Designing an antibody Fv against an HPF/RaiA family protein

The target, an HPF/RaiA family ribosome-associated protein from Planctomycetota (possibly a single domain of it): MRIQVFARNVTLAPSLAEFIERRLQFALGRFSSRVNEVMVRLDDLNGPRGGVDQQCRIDASVLPSAHKTAAGKGASIHAAVCQAADRIARAVRKDLTRRRTCRVRAGRRAGM

The starting Fv, with its heavy chain (HC) and light chain (LC) each numbered sequentially: VH: EVQLLESGPGLVKPSQTLSLTCTVSGGSVITKFQSRSWIRQHPGKGLEWIGYISYRLYIYYNPSLKSRVAMSVDTSKNQFSLTLSSVTAADTAVYYCARISYYTDAFDIWGQGTLVTVSS VL: DIQMTQSPSSLSASVGDRVTIACRASQSISGLLNWYQQKPGKAPKLLIYAADNLESGVPSRFSGSGSGTDFTLTISSVRPEDFATYFCQQGLEPPFTFGQGTKVDIK

Backbone model:
Amino acid sequence: MRIQVFARNVTLAPSLAEFIERRLQFALGRFSSRVNEVMVRLDDLNGPRGGVDQQCRIDASVLPSAHKTAAGKGASIHAAVCQAADRIARAVRKDLTRRRTCRVRAGRRAGM
Amino acid sequence: EVQLLESGPGLVKPSQTLSLTCTVSGGSVITKFQSRSWIRQHPGKGLEWIGYISYRLYIYYNPSLKSRVAMSVDTSKNQFSLTLSSVTAADTAVYYCARISYYTDAFDIWGQGTLVTVSS
Amino acid sequence: DIQMTQSPSSLSASVGDRVTIACRASQSISGLLNWYQQKPGKAPKLLIYAADNLESGVPSRFSGSGSGTDFTLTISSVRPEDFATYFCQQGLEPPFTFGQGTKVDIK
């Protein structure tokens, strides 16, 4: 699973890059054979104004050809990353569960 | 099976430098998606995170110790190390080395711990 | 820094009792809460990661729940080997911080 991080109006310090990698390996690592590339986009839309303005978008390529996206927001970039990571993991899990359900129905018919 | 073992002096005099080494067996000290950490436990008190070294060799320290602490890795010996300068009795604790696995995002392997006493 | 507060500080339980330990974070930690067991003279052992995931080899009588700031460790039916001190820990951001611990004693 390859992870790329792009930051706008957010300093991508090594500690933040490490946090993002840990969080994505935790969220998606069990799907690593099915998730090809993950792109993370960070933005701080209002800067010094404060509030819930930190954003994270995550795009995941799910083999063979699916594309999943999720977003998160927070008062801190860490919170935005956590929310986005949680949401992308759910989207990937839902997609893989739907595919498994279709295969189970096809497999039952074949075994009969 | 990965195992961690702390080694170093059990007694250190005030104002001296505490030095500890963690030896990794059953795996490499630098392993993708793992970080190495030091944690201490004061007598009758809770646990305090000291810092960690990422597999990319970035080092992060607890701000409460940052001015006195240093951590390093020696890949040729498969070890990582801790030094704490200018120690006082407040630095008396059991010192643990530990692993963070990125798949659990937790301290999932600990060494047995070594007691370090700071005393005259 | 994110402060972690456990309650109670200690409790006594009989074998077979349901034990519940609470952990509160001073701010939201997005479910990045880990639980450890420590027996006297031993290192802590990971029990539960990310609020509700059991570490490999941990008995199913252990469970975790919670999100945001409020988390719970539950032992559904306490065994003699469960008498230990339990710590919670936030993994959201450095400095990683631990609760003060909850000692569970047999009665």
């Amino acid at each position: 699973m390859r992870i790329q991080v792009f930051a706008r109006n957010v300093t991508l310090a090594p500690s933040l890059a490490e946090f993002i990698e840990r969080r994505l390996q935790f969220a998606l690592g069990r799907f690593s054979s099915r998730v090809n590339e993950v792109m993370v986009r960070l933005d701080d839309l209002n800067g010094p104004r404060g509030g819930v303005d930190q954003q994270c978008r995550i795009d995941a390529s799910v083999l063979p050809s699916a594309h999943k996206t999720a977003a998160g927001k927070g008062a801190s970039i860490h919170a935005a990353v956590c929310q986005a990571a949680d949401r992308i993991a759910r989207a990937v899990r839902k997609d893989l569960t739907r595919r498994r359900t279709c295969r189970v129905r096809a497999g039952r018919r074949a075994g009969m | 099976e990965v195992q961690l073992l702390e080694s170093g002096p059990g007694l250190v005099k005030p104002s001296q430098t505490l030095s500890l080494t963690c030896t990794v067996s059953g795996g490499s000290v630098i392993t993708k998606f793992q970080s190495r950490s030091w944690i201490r436990q004061h007598p009758g008190k809770g646990l305090e995170w000291i810092g960690y070294i990422s597999y990319r060799l970035y080092i992060y320290y607890n701000p409460s110790l940052k001015s006195r602490v240093a951590m390093s890795v020696d890949t040729s010996k498969n070890q990582f190390s801790l030094t704490l300068s200018s120690v006082t009795a407040a630095d008396t604790a059991v010192y643990y080395c530990a692993r963070i696995s990125y798949y659990t995002d937790a301290f999932d392997i600990w060494g047995q711990g070594t007691l370090v006493t700071v005393s005259s | 820094d994110i402060q972690m507060t456990q309650s109670p500080s200690s409790l006594s339980a009989s074998v077979g009792d349901r034990v519940t330990i609470a952990c509160r974070a001073s701010q939201s930690i997005s479910g990045l809460l880990n639980w450890y067991q420590q027996k006297p003279g031993k290192a802590p052992k990971l029990l539960i990661y990310a609020a509700d995931n059991l570490e490999s080899g941990v008995p199913s009588r252990f469970s975790g729940s919670g999100s945001g700031t409020d988390f719970t460790l539950t032992i559904s039916s306490v065994r003699p080997e469960d008498f230990a001190t339990y710590f919670c820990q936030q993994g959201l951001e450095p400095p990683f911080t631990f609760g003060q611990g909850t000692k569970v004693d047999i009665k």

The site was largely helical. The HC lay along the target from Pro14 to Gly29, meeting the charged side chains of Glu18, Glu21 and Arg22, while the LC covered target Phe19, Arg23, Phe26 and Cys82. Every structure and every shift in binding described here was computed, and none was measured at the bench.

Trial 1. HC Tyr52 was changed to Phe and HC Tyr102 to Arg. Tyr52 had hydrogen-bonded to target Arg22. Tyr102 had hydrogen-bonded to target Glu18, lain against Glu21, Arg22 and Gln25, and made a backbone hydrogen bond with Phe26. As I read the prediction, the pair was a loss for binding, and the starting design remained the current lead. The variant could not be placed reliably. Losing the hydroxyl at 52 or putting a positive charge beside target Arg22 could each have hurt.

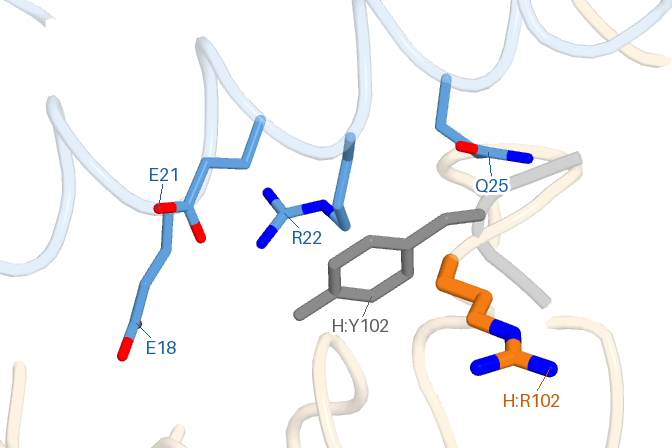
HC Tyr102 to Arg beside target Glu18, Glu21, Arg22 and Gln25, with the old side chain gray, the new one orange and target residues blue. Here and below, any dashes link polar atoms that lie close in one sampled model; the text follows the consensus of the predictions, so the two can differ.

Trial 2. HC Tyr103, which rested on target Gly29, was changed to Arg. Following this change, the complex showed improved predicted binding, and the variant became the current lead. Arg103 only grazed target Phe26, so its contacts did not explain the gain.

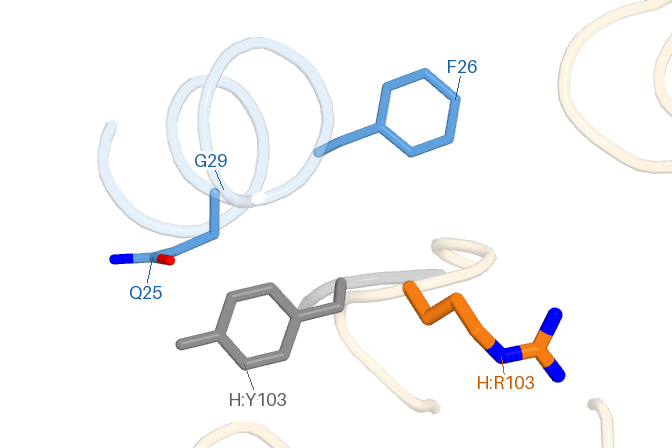
HC Tyr103 to Arg, with target Gln25, Phe26 and Gly29.

Trial 3. LC Ser30 was changed to Leu and LC Leu92 to Val. Ser30 had touched target Cys82, and Leu92 had lain against Phe19 and His78. This form of the binder was predicted to grip the target less tightly and was set aside. Leu30 reached target His78, Ala79 and Cys82, but Val92 kept only His78, and HC Tyr52 lost its hydrogen bond to Arg22. Valine may have been too short to cover Phe19, although neither change was tested alone.

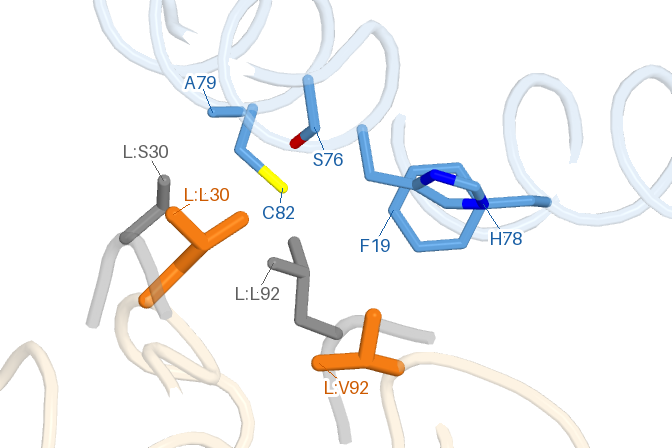
LC Leu92 to Val and LC Ser30 to Leu, with target Phe19, Ser76, His78, Ala79 and Cys82.

Trial 4. HC Tyr102 was changed to Leu, LC Gly91 to Tyr and LC Leu92 to Val. Tyr102 had bonded to target Glu18 and lain along Glu21, Arg22 and Gln25. Gly91 had just brushed Phe19, and Leu92 had covered Phe19 and His78. The model suggested that these changes left affinity far lower than in the current lead, which was kept. No dependable pose emerged. Leucine cannot make the hydrogen bond to Glu18, and a ring in place of glycine may have crowded the CDR-L3 loop.

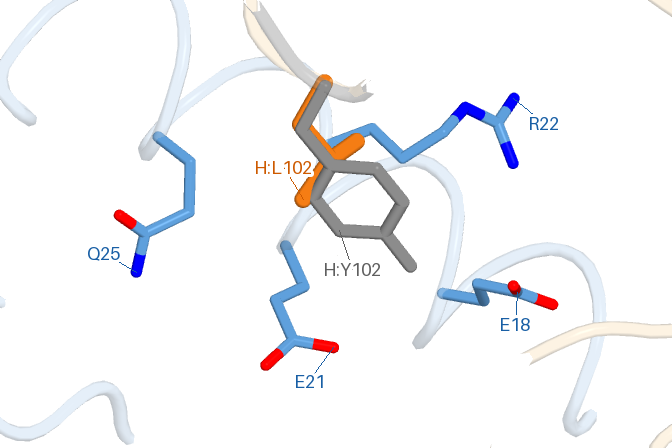
HC Tyr102 to Leu, laid onto the earlier design's pose, with target Glu18, Glu21, Arg22 and Gln25.

Trial 5. HC Arg103 was changed to Gly and LC Leu32 to Met. Arg103 had grazed target Phe26, while Leu32 had sat against Phe19, Arg23 and Cys82. The variant's predicted engagement with the target faded sharply, and it was dropped. Its position on the target was uncertain. Glycine might have loosened CDR-H3, or the longer, more flexible methionine might have fitted less well than leucine.

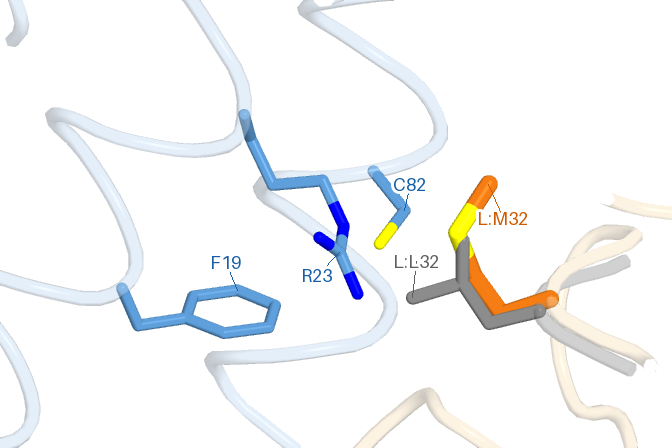
LC Leu32 to Met, with target Phe19, Arg23 and Cys82.

Trial 6. HC Tyr102 was changed to Leu, this time with LC Ser30 to Val. The tyrosine had spanned target Glu18, Glu21, Arg22 and Gln25, and the serine had touched Cys82. What the pair did to predicted binding was reduce it greatly, so the current lead stood. Again no trustworthy pose was found. Leu102 was shared with trial 4, which made the missing tyrosine the likelier cause, though Val30 could not be cleared.

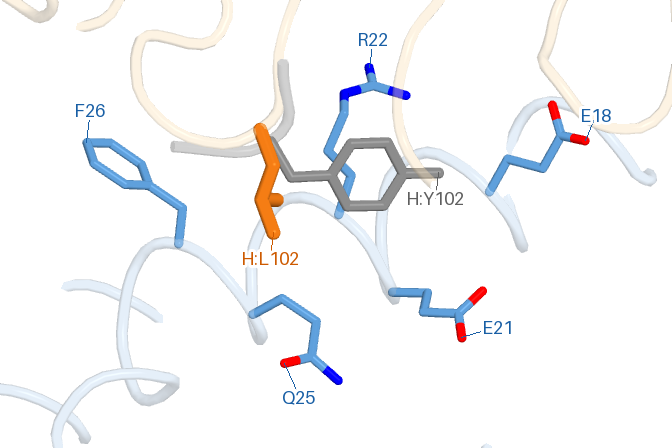
HC Tyr102 to Leu, with target Glu18, Glu21, Arg22, Gln25 and Phe26.

Trial 7. HC Tyr52, hydrogen-bonded to target Arg22, was changed to Phe on its own. The way I see it, this was a predicted loss for binding, and the tyrosine stayed. Phe52 made only glancing contact with Arg22. The two side chains differ by just a hydroxyl, so that group probably mattered, most simply by accepting a hydrogen bond from the arginine.

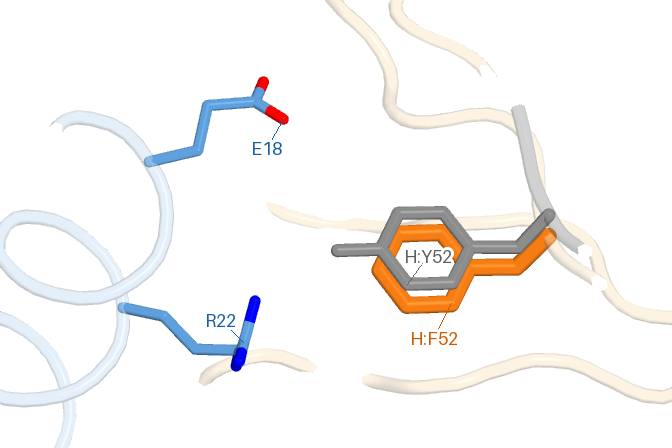
HC Tyr52 to Phe, with target Glu18 and Arg22.

Trial 8. HC Tyr102 was changed to Ile, HC Thr104 to Leu and LC Leu32 to Phe. Tyr102 had made its usual contacts from target Glu18 to Gln25, Thr104 had skimmed Phe26, and Leu32 had met Phe19, Arg23 and Cys82. After these changes the modelled complex showed severely impaired binding, and none was retained. The variant had no reliable pose. Isoleucine lacks both the ring and the hydroxyl of tyrosine, but the added bulk at the other positions could also have contributed.

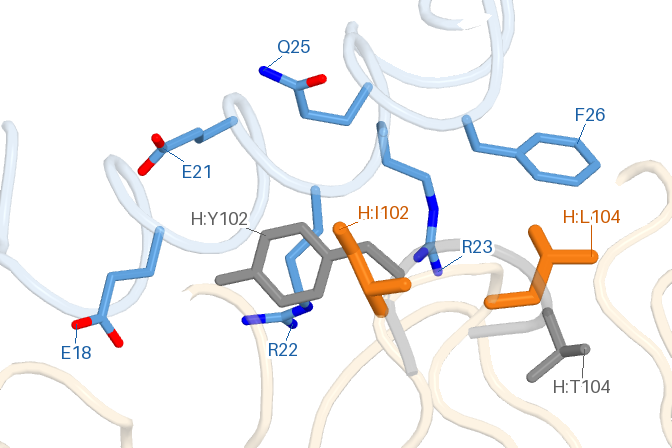
HC Tyr102 to Ile and HC Thr104 to Leu, with target Glu18, Glu21, Arg22, Arg23, Gln25 and Phe26.

Trial 9. HC Thr104 was changed to Arg, HC Asp105 to Glu and LC Glu93 to Leu. Thr104 had skimmed target Phe26, Asp105 had formed salt bridges with Arg22 and Arg23, and Glu93 had rested on His78. This form was predicted to grip the target more tightly, and it became the current lead. Glu105 kept the salt bridges and also reached Phe26, Leu93 covered Phe19 as well as His78, and Arg104 still only skimmed Phe26. Elsewhere, HC Tyr52 gained a hydrogen bond to target Glu18 and HC Arg103 settled on Gly29, while LC Leu32 left Phe19 and Cys82 and LC Leu92 left His78. A longer acid and a hydrophobic side chain beside Phe19 are both plausible gains, but the credit could not be divided.

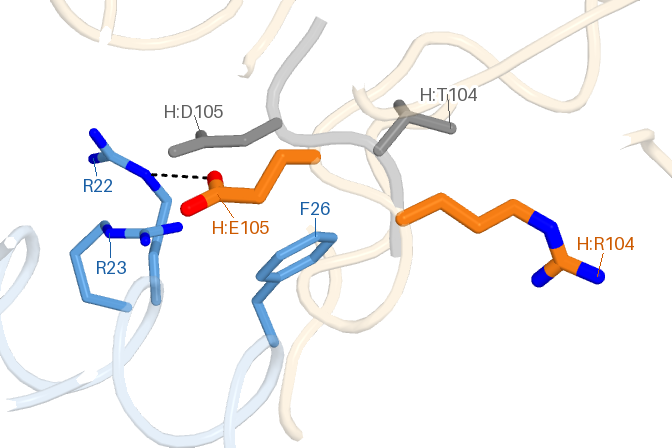
HC Asp105 to Glu and HC Thr104 to Arg, with target Arg22, Arg23 and Phe26.

Trial 10. HC Tyr60 was changed to Leu, HC Arg103 to Gln and HC Arg104 to Leu. Tyr60 had lain against target Ser15 and Glu18, hydrogen-bonding to the latter. Arg103 had rested on Gly29, and Arg104 had grazed Phe26. The model put affinity lower than before, and the current lead was unchanged. Leu104 now lay against target Arg23 and Phe26, but Leu60 scarcely reached Ser15 and Gln103 made no lasting contact. HC Tyr52 also lost its bond to Arg22, and HC Tyr102 slipped off Gln25. These losses apparently outweighed the new packing and a new hydrogen bond from HC Ser54 to Glu18.

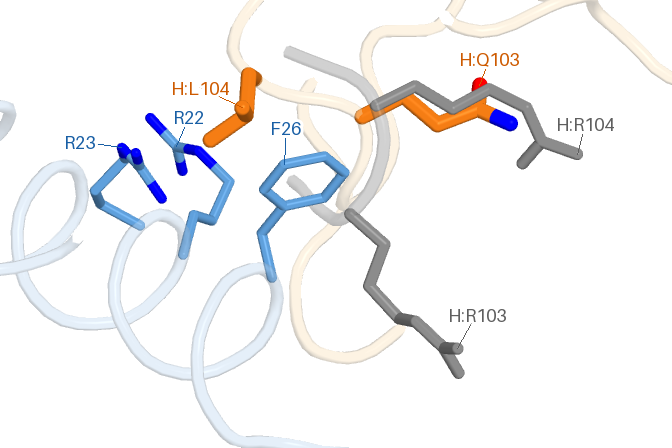
HC Arg103 to Gln and HC Arg104 to Leu, with the old binder laid onto the new pose beside target Arg22, Arg23 and Phe26.

Trial 11. HC Thr31, in CDR-H1 and without any steady contact with the target, was changed to Ile. The variant's predicted engagement remained about steady, and the change was not adopted. Ile31 did not engage the target either, so the extra hydrophobic surface presumably had nothing to meet.

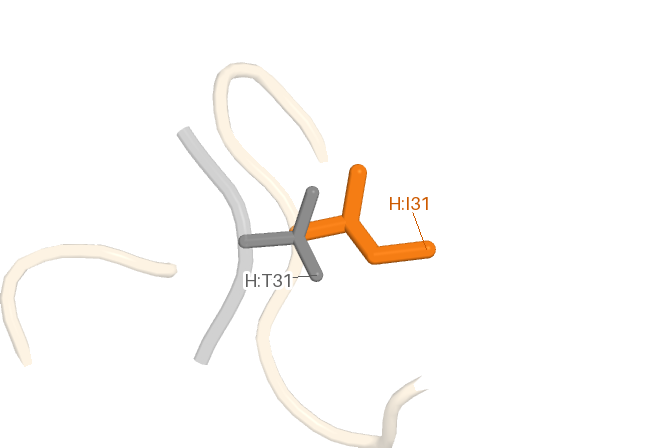
HC Thr31 to Ile, with no target residue close enough to be drawn.

Trial 12. HC Ile100, a CDR-H3 residue with no lasting target contact, was changed to Asp. What this did to computed binding was essentially nothing, and the current lead kept its isoleucine. Asp100 formed a salt bridge with target Arg22, while HC Tyr52 lost its hydrogen bond to that same residue. It looked as though one partner had been exchanged for another at an arginine already served by HC Glu105.

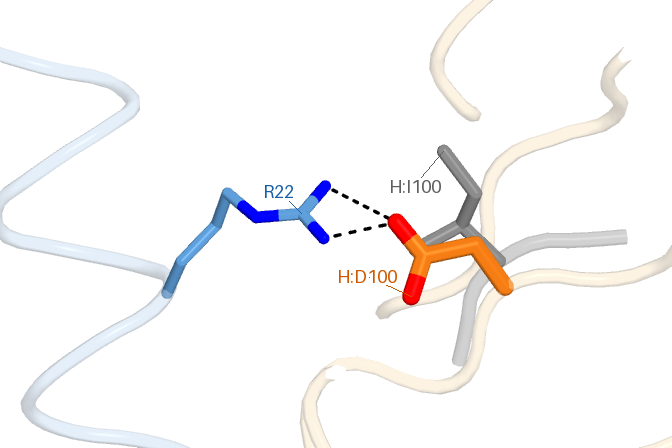
HC Ile100 to Asp, with target Arg22.

Trial 13. HC Tyr55 was changed to Lys and HC Arg103 to Met. Tyr55 had both lain against and hydrogen-bonded to target Glu21, and Arg103 had rested on Gly29. To my eye the prediction was a heavy loss for binding, and the variant was discarded. It could not be placed with confidence. Lysine might have paired with Glu21, but it lacks the flat ring and would have sat next to the positive HC Arg56. Removing Arg103 may equally have been responsible.

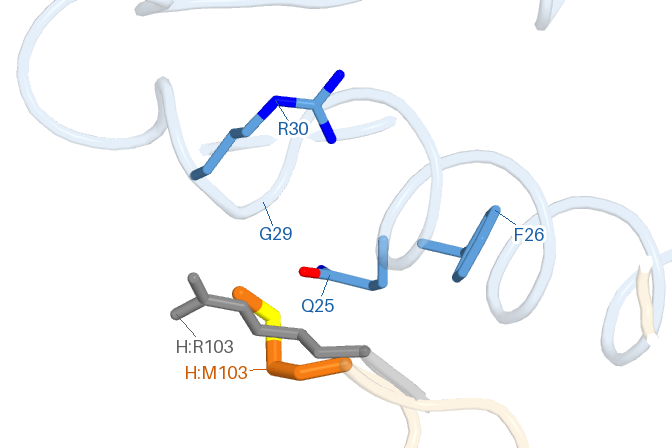
HC Arg103 to Met, with target Gln25, Phe26, Gly29 and Arg30.

Trial 14. HC Tyr60 was changed to Glu and LC Leu92 to Tyr. Tyr60 had contacted target Ser15 and hydrogen-bonded to Glu18. Leu92 had covered Phe19, with its backbone hydrogen-bonded to Arg22. Following these changes, the complex showed improved predicted binding, and both entered the current lead. Tyr92 lay against target Phe19, His78 and Cys82 and hydrogen-bonded to the backbone of Ala79. Glu60 hardly touched Ser15, which HC Tyr58 now covered, and HC Tyr52 let go of Glu18. I suspect that the larger ring at LC 92 helped by bridging the two helical stretches, though it was never tested without Glu60.

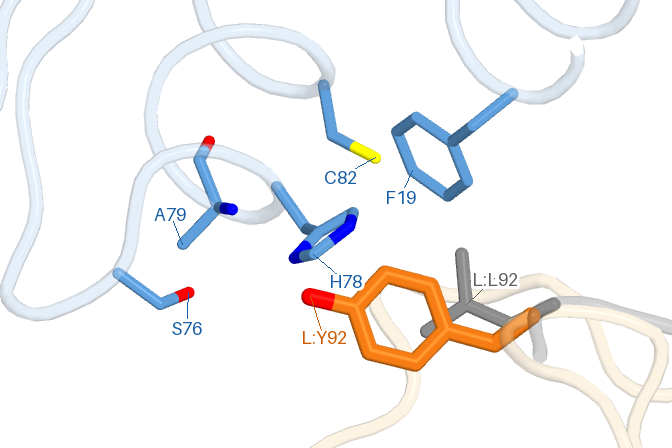
LC Leu92 to Tyr, with target Phe19, Ser76, His78, Ala79 and Cys82.

Trial 15. HC Tyr102 was changed to Glu and HC Glu105 back to Asp. Tyr102 had bonded to target Glu18 and lain along Glu21, Arg22 and Gln25. Glu105 had bridged Arg22 and Arg23 and touched Phe26. This form was predicted to grip the target far less tightly, and the current lead was kept. No credible pose was obtained. Asp105 had been compatible with a well-defined complex earlier, so suspicion fell mainly on Glu102, which removed the ring and put an acid near target Glu18 and Glu21.

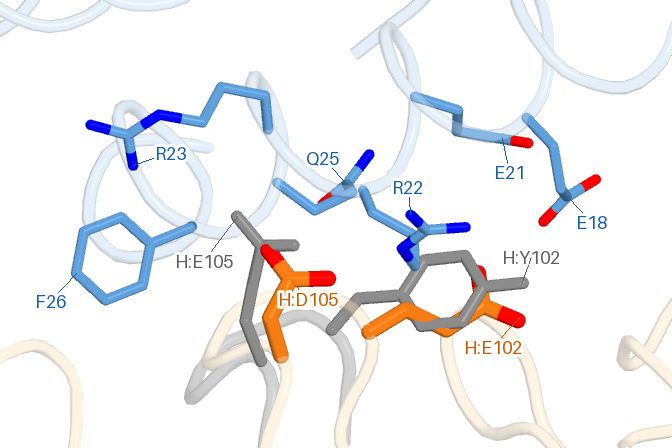
HC Tyr102 to Glu and HC Glu105 to Asp, laid onto the earlier design's pose, with target Glu18, Glu21, Arg22, Arg23, Gln25 and Phe26.

The best design was the one from trial 14. It carried Glu60, Arg103, Arg104 and Glu105 on the HC, and Tyr92 and Leu93 on the LC. Its interface was modelled with confidence, and its predicted binding was far better than that of the starting design.

Its sequence: VH: EVQLLESGPGLVKPSQTLSLTCTVSGGSVITKFQSRSWIRQHPGKGLEWIGYISYRLYIEYNPSLKSRVAMSVDTSKNQFSLTLSSVTAADTAVYYCARISYRREAFDIWGQGTLVTVSS VL: DIQMTQSPSSLSASVGDRVTIACRASQSISGLLNWYQQKPGKAPKLLIYAADNLESGVPSRFSGSGSGTDFTLTISSVRPEDFATYFCQQGYLPPFTFGQGTKVDIK

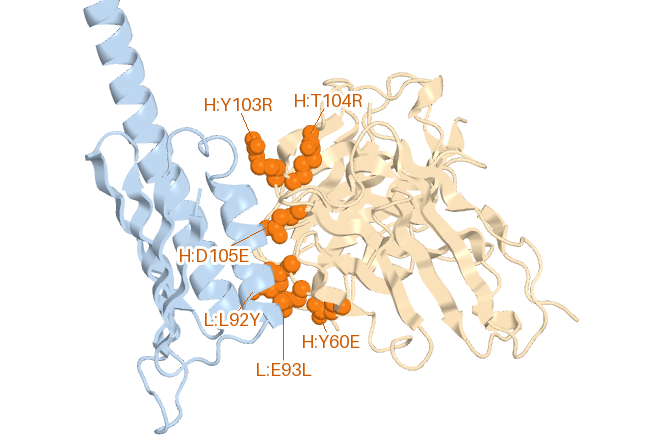
The whole final complex, with the target pale blue, the binder pale orange and the side chains that differ from the start as orange spheres.

Along the target's charged helical face, the predictions favor tyrosines that can both pack and hydrogen-bond: HC Tyr102 at Glu18, HC Tyr52 at Arg22 and HC Tyr55 at Glu21. Charge pairs complete that face, with HC Arg56 opposite Glu21 and an acid at HC 105, Glu in the best design, opposite Arg22 and Arg23. Arginine is favored at HC 103, where it finally rested on target Gly29 and Arg30, although the reason remained unclear. Around target Phe19, His78 and Cys82, the predictions favor substantial aromatic or hydrophobic side chains such as LC Tyr92 and Leu93, with LC Leu32 staying on Arg23 and LC Tyr49 and Ala50 covering Phe26.

The predictions argue against removing the hydroxyl of HC Tyr52 and against replacing HC Tyr102. Every variant lacking Tyr102 fared worse and lost a reliable pose, though each carried other changes too. Shortening LC 92 or altering LC Leu32 also appeared only in poorer variants, again never alone. Little is expected from another acid beside target Arg22, or from a hydrophobic side chain that cannot reach the target.